# Exploring a nanobody interface with a PAS domain protein

The target is a PAS domain-containing protein from Rhodospirillales.

Target sequence: MINIATEAPNGITDPRLMSLYGYWSDKRGARPLPGRKDIDPLEMKDWLGNLMLVEFPGDITTYRVRLDGTNLEHYYGSARTGRGIETLTSEEERELILEQYRPVVESKRPRYIESEFINSDGVFSRQAKLILPLSNDGDRVDMVLVGIYFRSDAGVTMR

Starting nanobody, numbered sequentially rather than by an antibody scheme: EVQLVESGGGLVQPGGSLRLSCAASGFKSFNYWMSWVRQAPGKGLEWVAVISEDGDQIDYVDSVKGRFTISRDNAKKSLYLQMNSLRAEDTAVYYCARIVPMRLPGMRMLYVRGQGTLVTVSS

Predicted structure:
């Protein structure tokens, strides 16, 4: 099985994503969820180009990229900030992406995902993705902080 | 649960032939782009062949063109790779995979692959 999805921190193999989980957990403290204003870009410099902030103003289908890291723009080949899921994904891809986020929004628990990708040159990479729920009202997940890294099949870190 | 199971691997001499099979289970339909990928010992994964949902678009990596033929039987939810004129460099674990096309350029996601079947081409 090449696609892995677990409740974080279970199954996290990328140390950068493990440290990001720790940051989120520390900002959460004793509360059920941290909010957007609990996280600080100045404290997140080591991850910043590999971070994405996604909002859900309504249900899961209202997915919209609020902020996008520069390394992620490079990997996806497009600027994504301000765009909704309908413009960013094919129909088949859209359903798979929403399936990754829906459990986080509904359960309010973080999720870790590994997937395999192949580029146009036939080169494989492994995506590691951590989805961390945020709530500005303390209850509804209205935003997620997402960390994404790619690695080659030989285990070489890619940026 | 969605599964892909490869079979038909084995030991063969250079110049020989093998036919690999992949059986899918747990899919509601089999209407997906499918691929064969391989991993030689100590190497990364390499794309080998791809086939569209209805079989009307097919492509191969250059090193296997003219020797390998990908095919599918959607009624049986099965994918095949006929390998002829085998060479030592074809030695690898071969995986069957579902490919998810992406709107943004540059990448396609491998949604599912099996555990693989070993092909060894050796004198």

All structures and outcomes here are computed, so they are plausible predictions that no experiment has checked.

## 1. V100E

Q: What happens when glutamate replaces Val100 in the binder's CDR3 loop?

A: Predicted affinity falls sharply. Val100 rests against the target's helical Glu92, Glu93 and Leu96, while the variant has no reliable placement. A negative charge probably repels both glutamates and suits the leucine poorly.

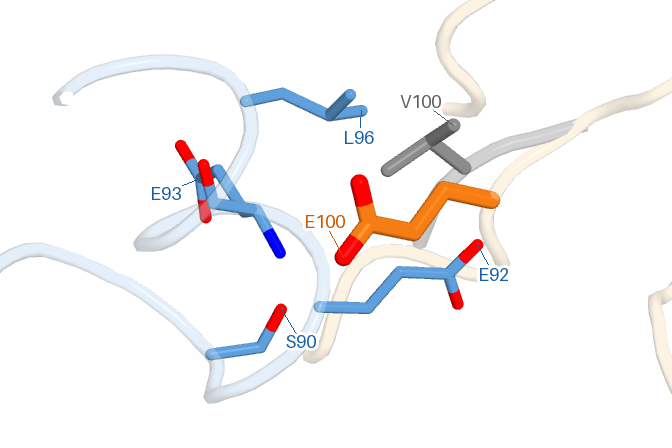
V100E overlaid on the earlier pose, with the old side chain gray, the new one orange, and target Ser90, Glu92, Glu93 and Leu96 blue. The close-ups each come from a single predicted structure, whose polar contacts are dashed; a bond that most other predictions lack is treated as absent in the text.

## 2. P101A

Q: Does it matter if the neighboring proline becomes alanine?

A: The prediction is about level. The backbone hydrogen bond to target Ser90 survives without the proline ring, while a few contacts come and go elsewhere. The starting design stays.

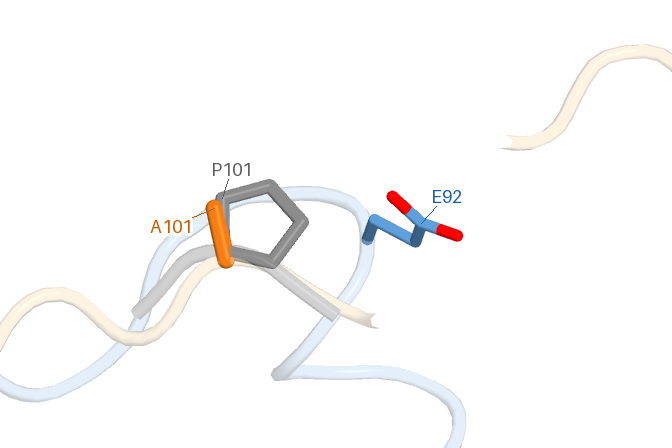
P101A beside target Glu92.

## 3. L104G

Q: What does removing the side chain of CDR3's Leu104 do?

A: Predicted affinity hardly moves. Leucine touches target Tyr76, Ser78 and Arg80, whereas glycine only grazes Tyr76. Binder Pro105 now meets that tyrosine, which may compensate. The substitution is not kept.

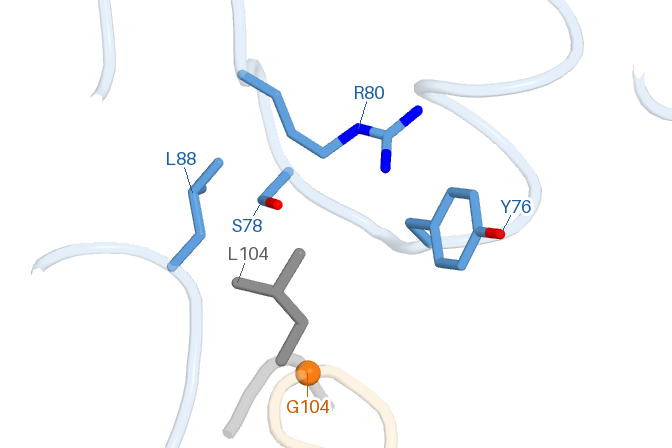
L104G with target Tyr76, Ser78, Arg80 and Leu88.

## 4. V100K

Q: How does a positive charge fare at binder position 100?

A: It comes out far behind in the prediction. Valine's contacts with target Glu92, Glu93 and Leu96 give way to an uncertain pose. Despite the nearby acids, this spot seems to prefer nonpolar packing.

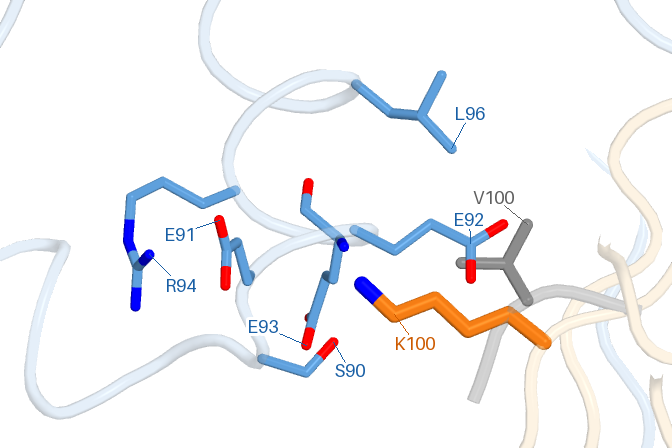
V100K overlaid on the earlier pose, near target Glu92, Glu93 and Leu96.

## 5. L110I

Q: What if Leu110, late in CDR3, becomes its isomer isoleucine?

A: Predicted affinity rises. Both residues form backbone hydrogen bonds with target Asn3 and Glu116 and lie against Glu116 and Ile118, though isoleucine gives up Phe124. The contacts alone do not explain the gain. Isoleucine branches close to the backbone, which may favor the extended shape that pairs with the target's strand. This becomes the best design so far.

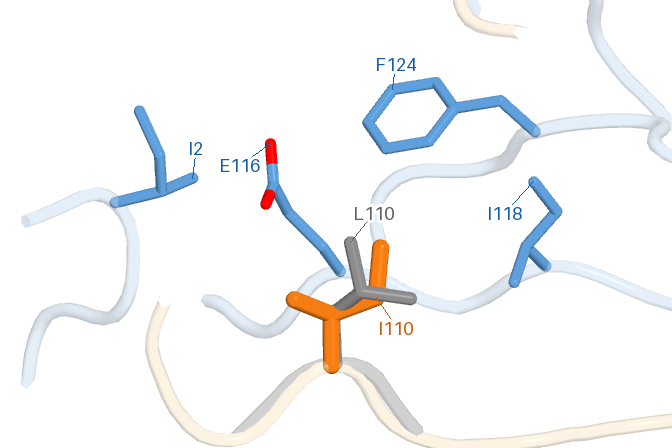
L110I with target Glu116, Ile118 and Phe124.

## 6. V100I

Q: With L110I in place, what does isoleucine do at binder position 100?

A: The prediction is essentially unchanged. Like valine, it meets target Glu92, Glu93 and Leu96, so an extra nonpolar carbon appears to fit without adding much. Valine stays.

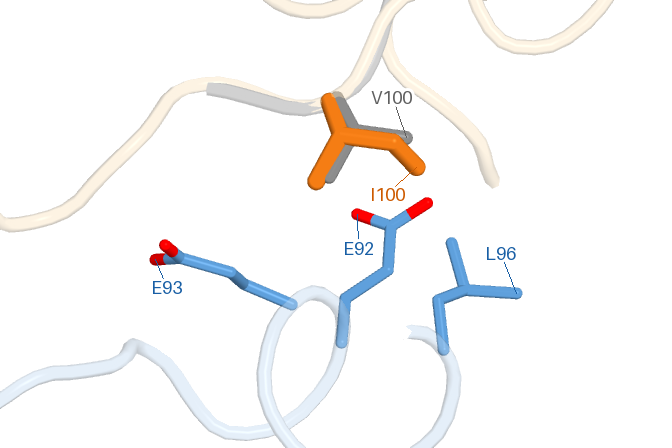
V100I against target Glu92, Glu93 and Leu96.

## 7. Y32S

Q: What follows from shrinking Tyr32, in CDR1, to serine?

A: Predicted affinity falls steeply. Tyr32 only brushes target Glu92, yet the serine variant cannot be placed with confidence. So light a contact does not account for the loss; perhaps the ring supports the binder's own loops.

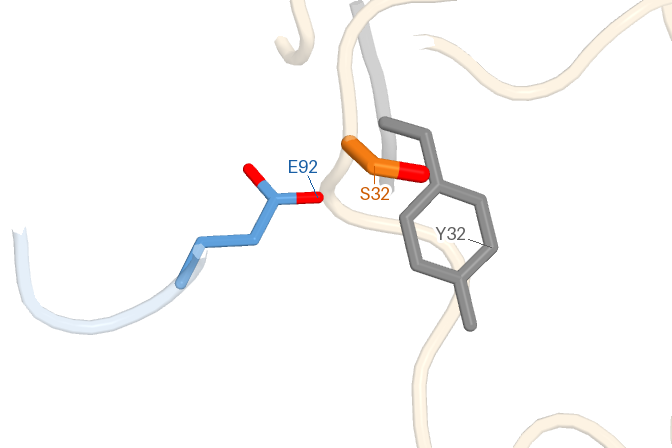
Y32S near target Glu92.

## 8. I110Y

Q: How does tyrosine compare with isoleucine at binder position 110?

A: This design lands far behind in the prediction. The pose shifts, and Tyr110 touches target Ser115 instead of Glu116 and Ile118, losing its backbone bonds to Asn3 and Glu116. Other binder residues lose contacts with target Phe117 and Ile118. The ring is probably too bulky for the strand pairing.

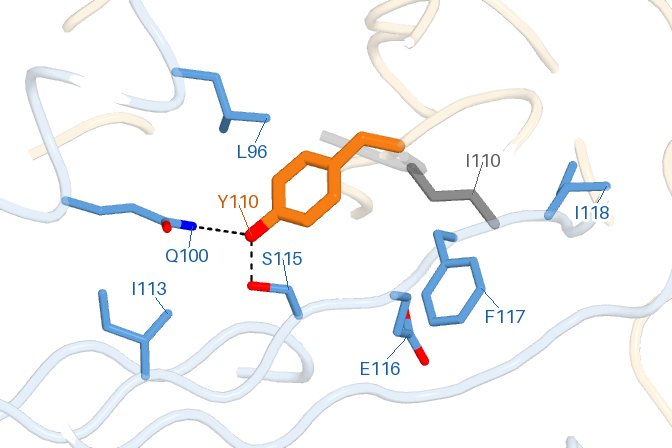
I110Y with target Ser115, Glu116, Phe117 and Ile118.

## 9. M102N and R103H

Q: What do asparagine and histidine do together in the middle of CDR3?

A: Predicted affinity falls a long way. Met102 lies against target Glu93 and Phe117, but Asn102 finds no lasting partner. His103 reaches Phe117 and hydrogen-bonds to Glu93, yet lacks arginine's contacts with target Thr87, Leu88 and Thr89. Lost packing is a plausible cause, though neither substitution can be blamed alone.

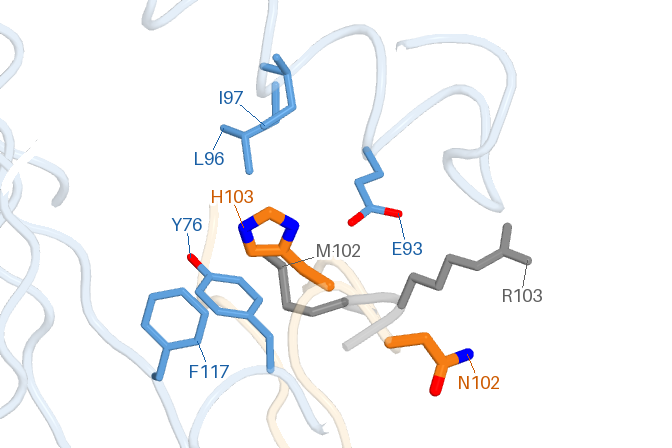
M102N and R103H near target Glu93 and Phe117, with the old binder overlaid on the new pose.

## 10. M109I and I110Y

Q: What if tyrosine at binder position 110 comes with isoleucine at 109?

A: The pair comes out well behind in the prediction. In the best design so far, Met109 touches target Leu96 and Phe117 while Ile110 pairs with the strand; the variant has no dependable pose. I110Y is already damaging alone, so the effect of M109I remains unclear.

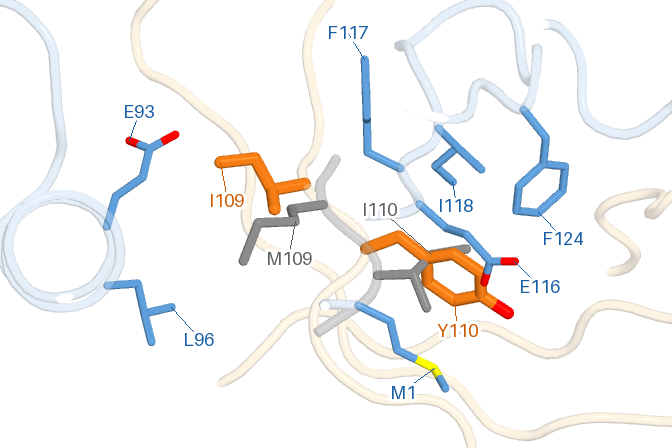
M109I and I110Y with target Leu96, Glu116, Phe117 and Ile118.

## 11. M102F and R103K

Q: How do phenylalanine and lysine fare at CDR3 positions 102 and 103?

A: They come out ahead in the prediction. Phe102 keeps methionine's contacts with target Glu93 and Phe117 and adds Leu96. Lys103 preserves arginine's hydrogen bonds to target Thr87 and Glu93 and its contact with Leu88 and Thr89. The ring may better fill the space between helix and strand, but the credit belongs to the pair. Both are carried forward alongside L110I.

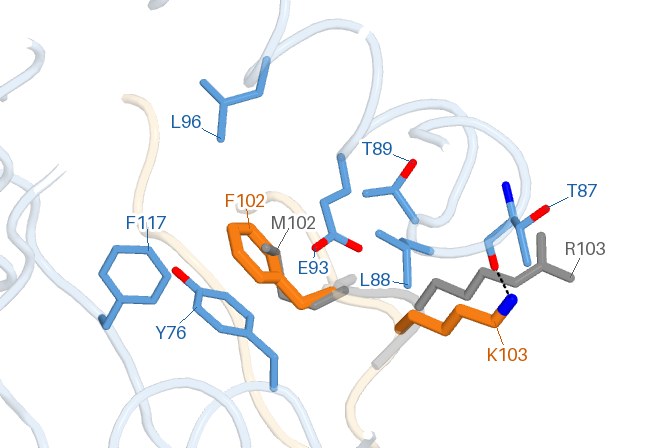
M102F and R103K with target Thr87, Leu88, Glu93, Leu96 and Phe117.

## 12. P105S

Q: What happens when serine replaces CDR3's Pro105?

A: Predicted affinity rises. Proline only skims target Ser120, whereas serine settles against Tyr76 and forms a backbone-to-backbone hydrogen bond with it, as binder Leu104 leaves that tyrosine. Replacing proline frees a backbone NH and relaxes the loop, either of which could enable the bond. P105S joins the best design so far.

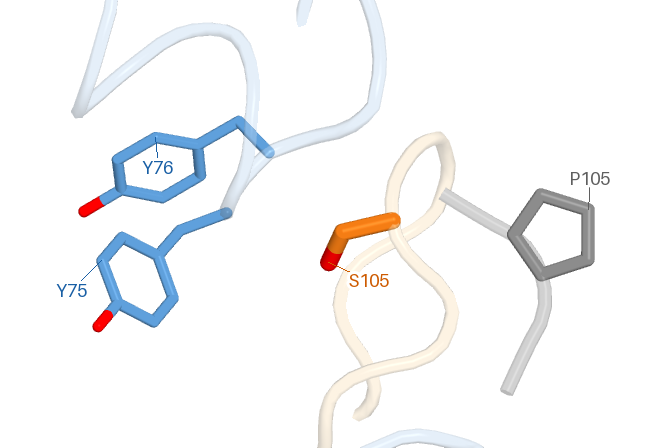
P105S near target Tyr75 and Tyr76, with the old binder overlaid on the new pose.

## 13. V100K

Q: How does lysine at position 100 behave in this revised CDR3?

A: Predicted affinity again falls sharply. Lys100 forms a salt bridge with target Glu93 but loses valine's contact with Glu92. The charge pair may not repay the cost of pulling a long, charged side chain out of water.

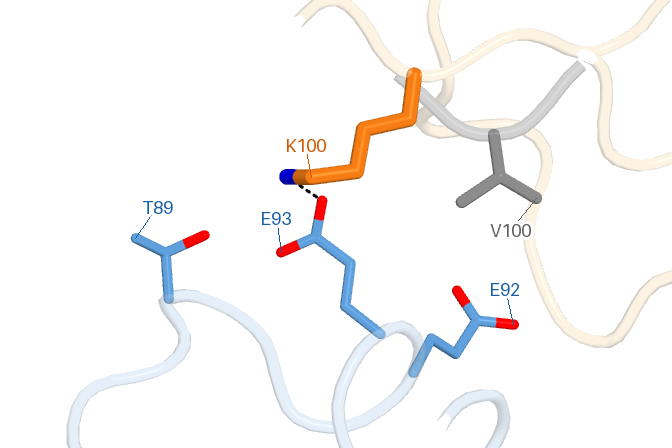
V100K with target Thr89, Glu92 and Glu93.

## 14. Y32R and M107H

Q: What comes of pairing arginine in CDR1 with histidine in CDR3?

A: The prediction is roughly a tie. Arg32 sits more firmly against target Glu92 than tyrosine does and forms a salt bridge with Glu95. His107 keeps target Phe117 but trades methionine's Tyr76 and Phe150 for Tyr75 and Asn119, plus hydrogen bonds to the backbones of Tyr75 and Ser120. Polar gains may offset lost nonpolar packing. Neither substitution is kept.

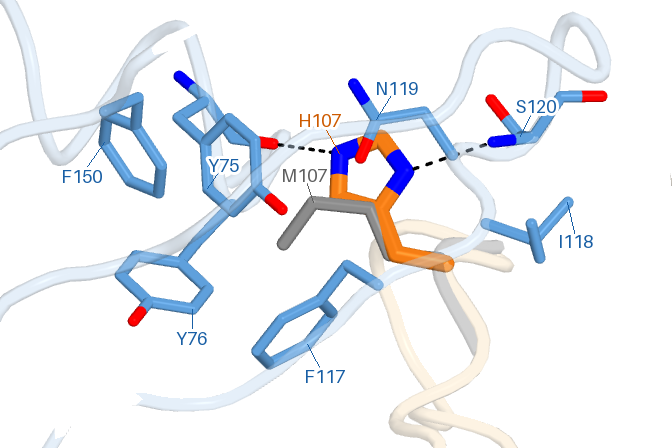
M107H with target Tyr75, Tyr76, Phe117, Asn119, Ser120 and Phe150.

## 15. Y111H

Q: What does a smaller ring do in place of CDR3's Tyr111?

A: Predicted affinity holds about steady. Histidine still touches target Leu96, and a backbone hydrogen bond to Asn3 appears as tyrosine's bond to Glu99 disappears. Binder Phe102 and Met109 lose contact with Leu96. The changes seem to balance, and tyrosine stays.

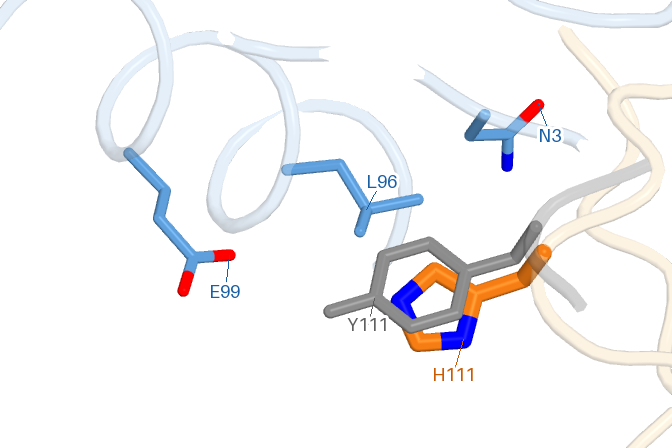
Y111H with target Asn3, Leu96 and Glu99.

## 16. Y111W

Q: And a larger ring at the same position?

A: Tryptophan comes out behind in the prediction. Like histidine, it keeps target Leu96, loses the Glu99 bond and gains a backbone bond to Asn3. These contacts do not explain the difference, though the extra bulk may fit less well. It is not kept.

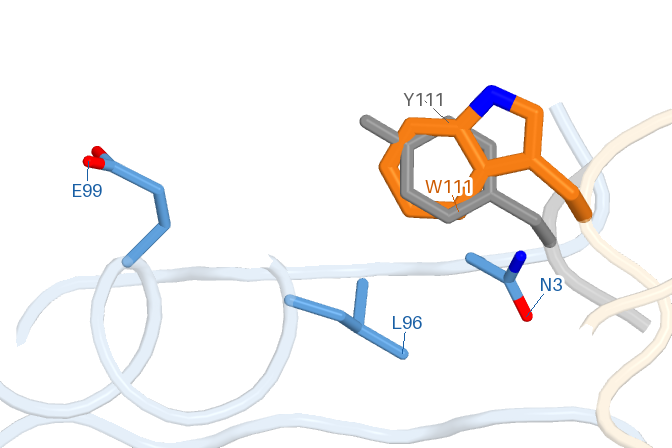
Y111W with target Asn3, Leu96 and Glu99.

## The final design

Design 12 is the overall best. It carries M102F, R103K, P105S and L110I, has a confidently modelled interface, and comes out far ahead of the start in the prediction.

Final sequence: EVQLVESGGGLVQPGGSLRLSCAASGFKSFNYWMSWVRQAPGKGLEWVAVISEDGDQIDYVDSVKGRFTISRDNAKKSLYLQMNSLRAEDTAVYYCARIVPFKLSGMRMIYVRGQGTLVTVSS

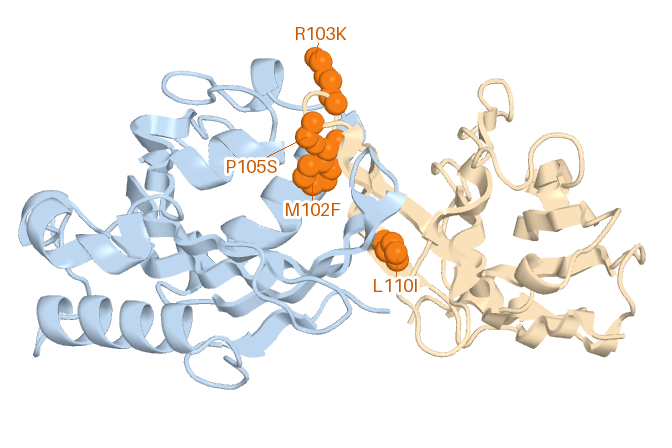
The final complex, with the target pale blue, the binder pale orange and the substituted side chains as orange spheres.

## What this target wants from a binder

The predictions favor a CDR3 that spans the target's helix at Glu92 to Leu96 and its strand at Glu116 to Ile118. Binder Arg108 and Ile110 pair with that strand through their backbones, and isoleucine is the best residue tried at 110. Framework residues Leu45, Trp47 and Arg113 add contacts with target Phe124, Ile118 and Glu116, respectively.

Against the helix, binder position 100 does best with valine or isoleucine. Phe102, favored together with Lys103, joins Met107 and Met109 in a nonpolar cluster around target Phe117. Serine is preferred to proline at binder position 105, where its backbone bonds to target Tyr76, and position 111 accepts tyrosine or histidine. Positions 101 and 104 look more forgiving, at least in the starting design.

In the binder, the predictions argue against either charge at 100, tyrosine at 110, tryptophan at 111, serine at 32, and asparagine at 102 combined with histidine at 103.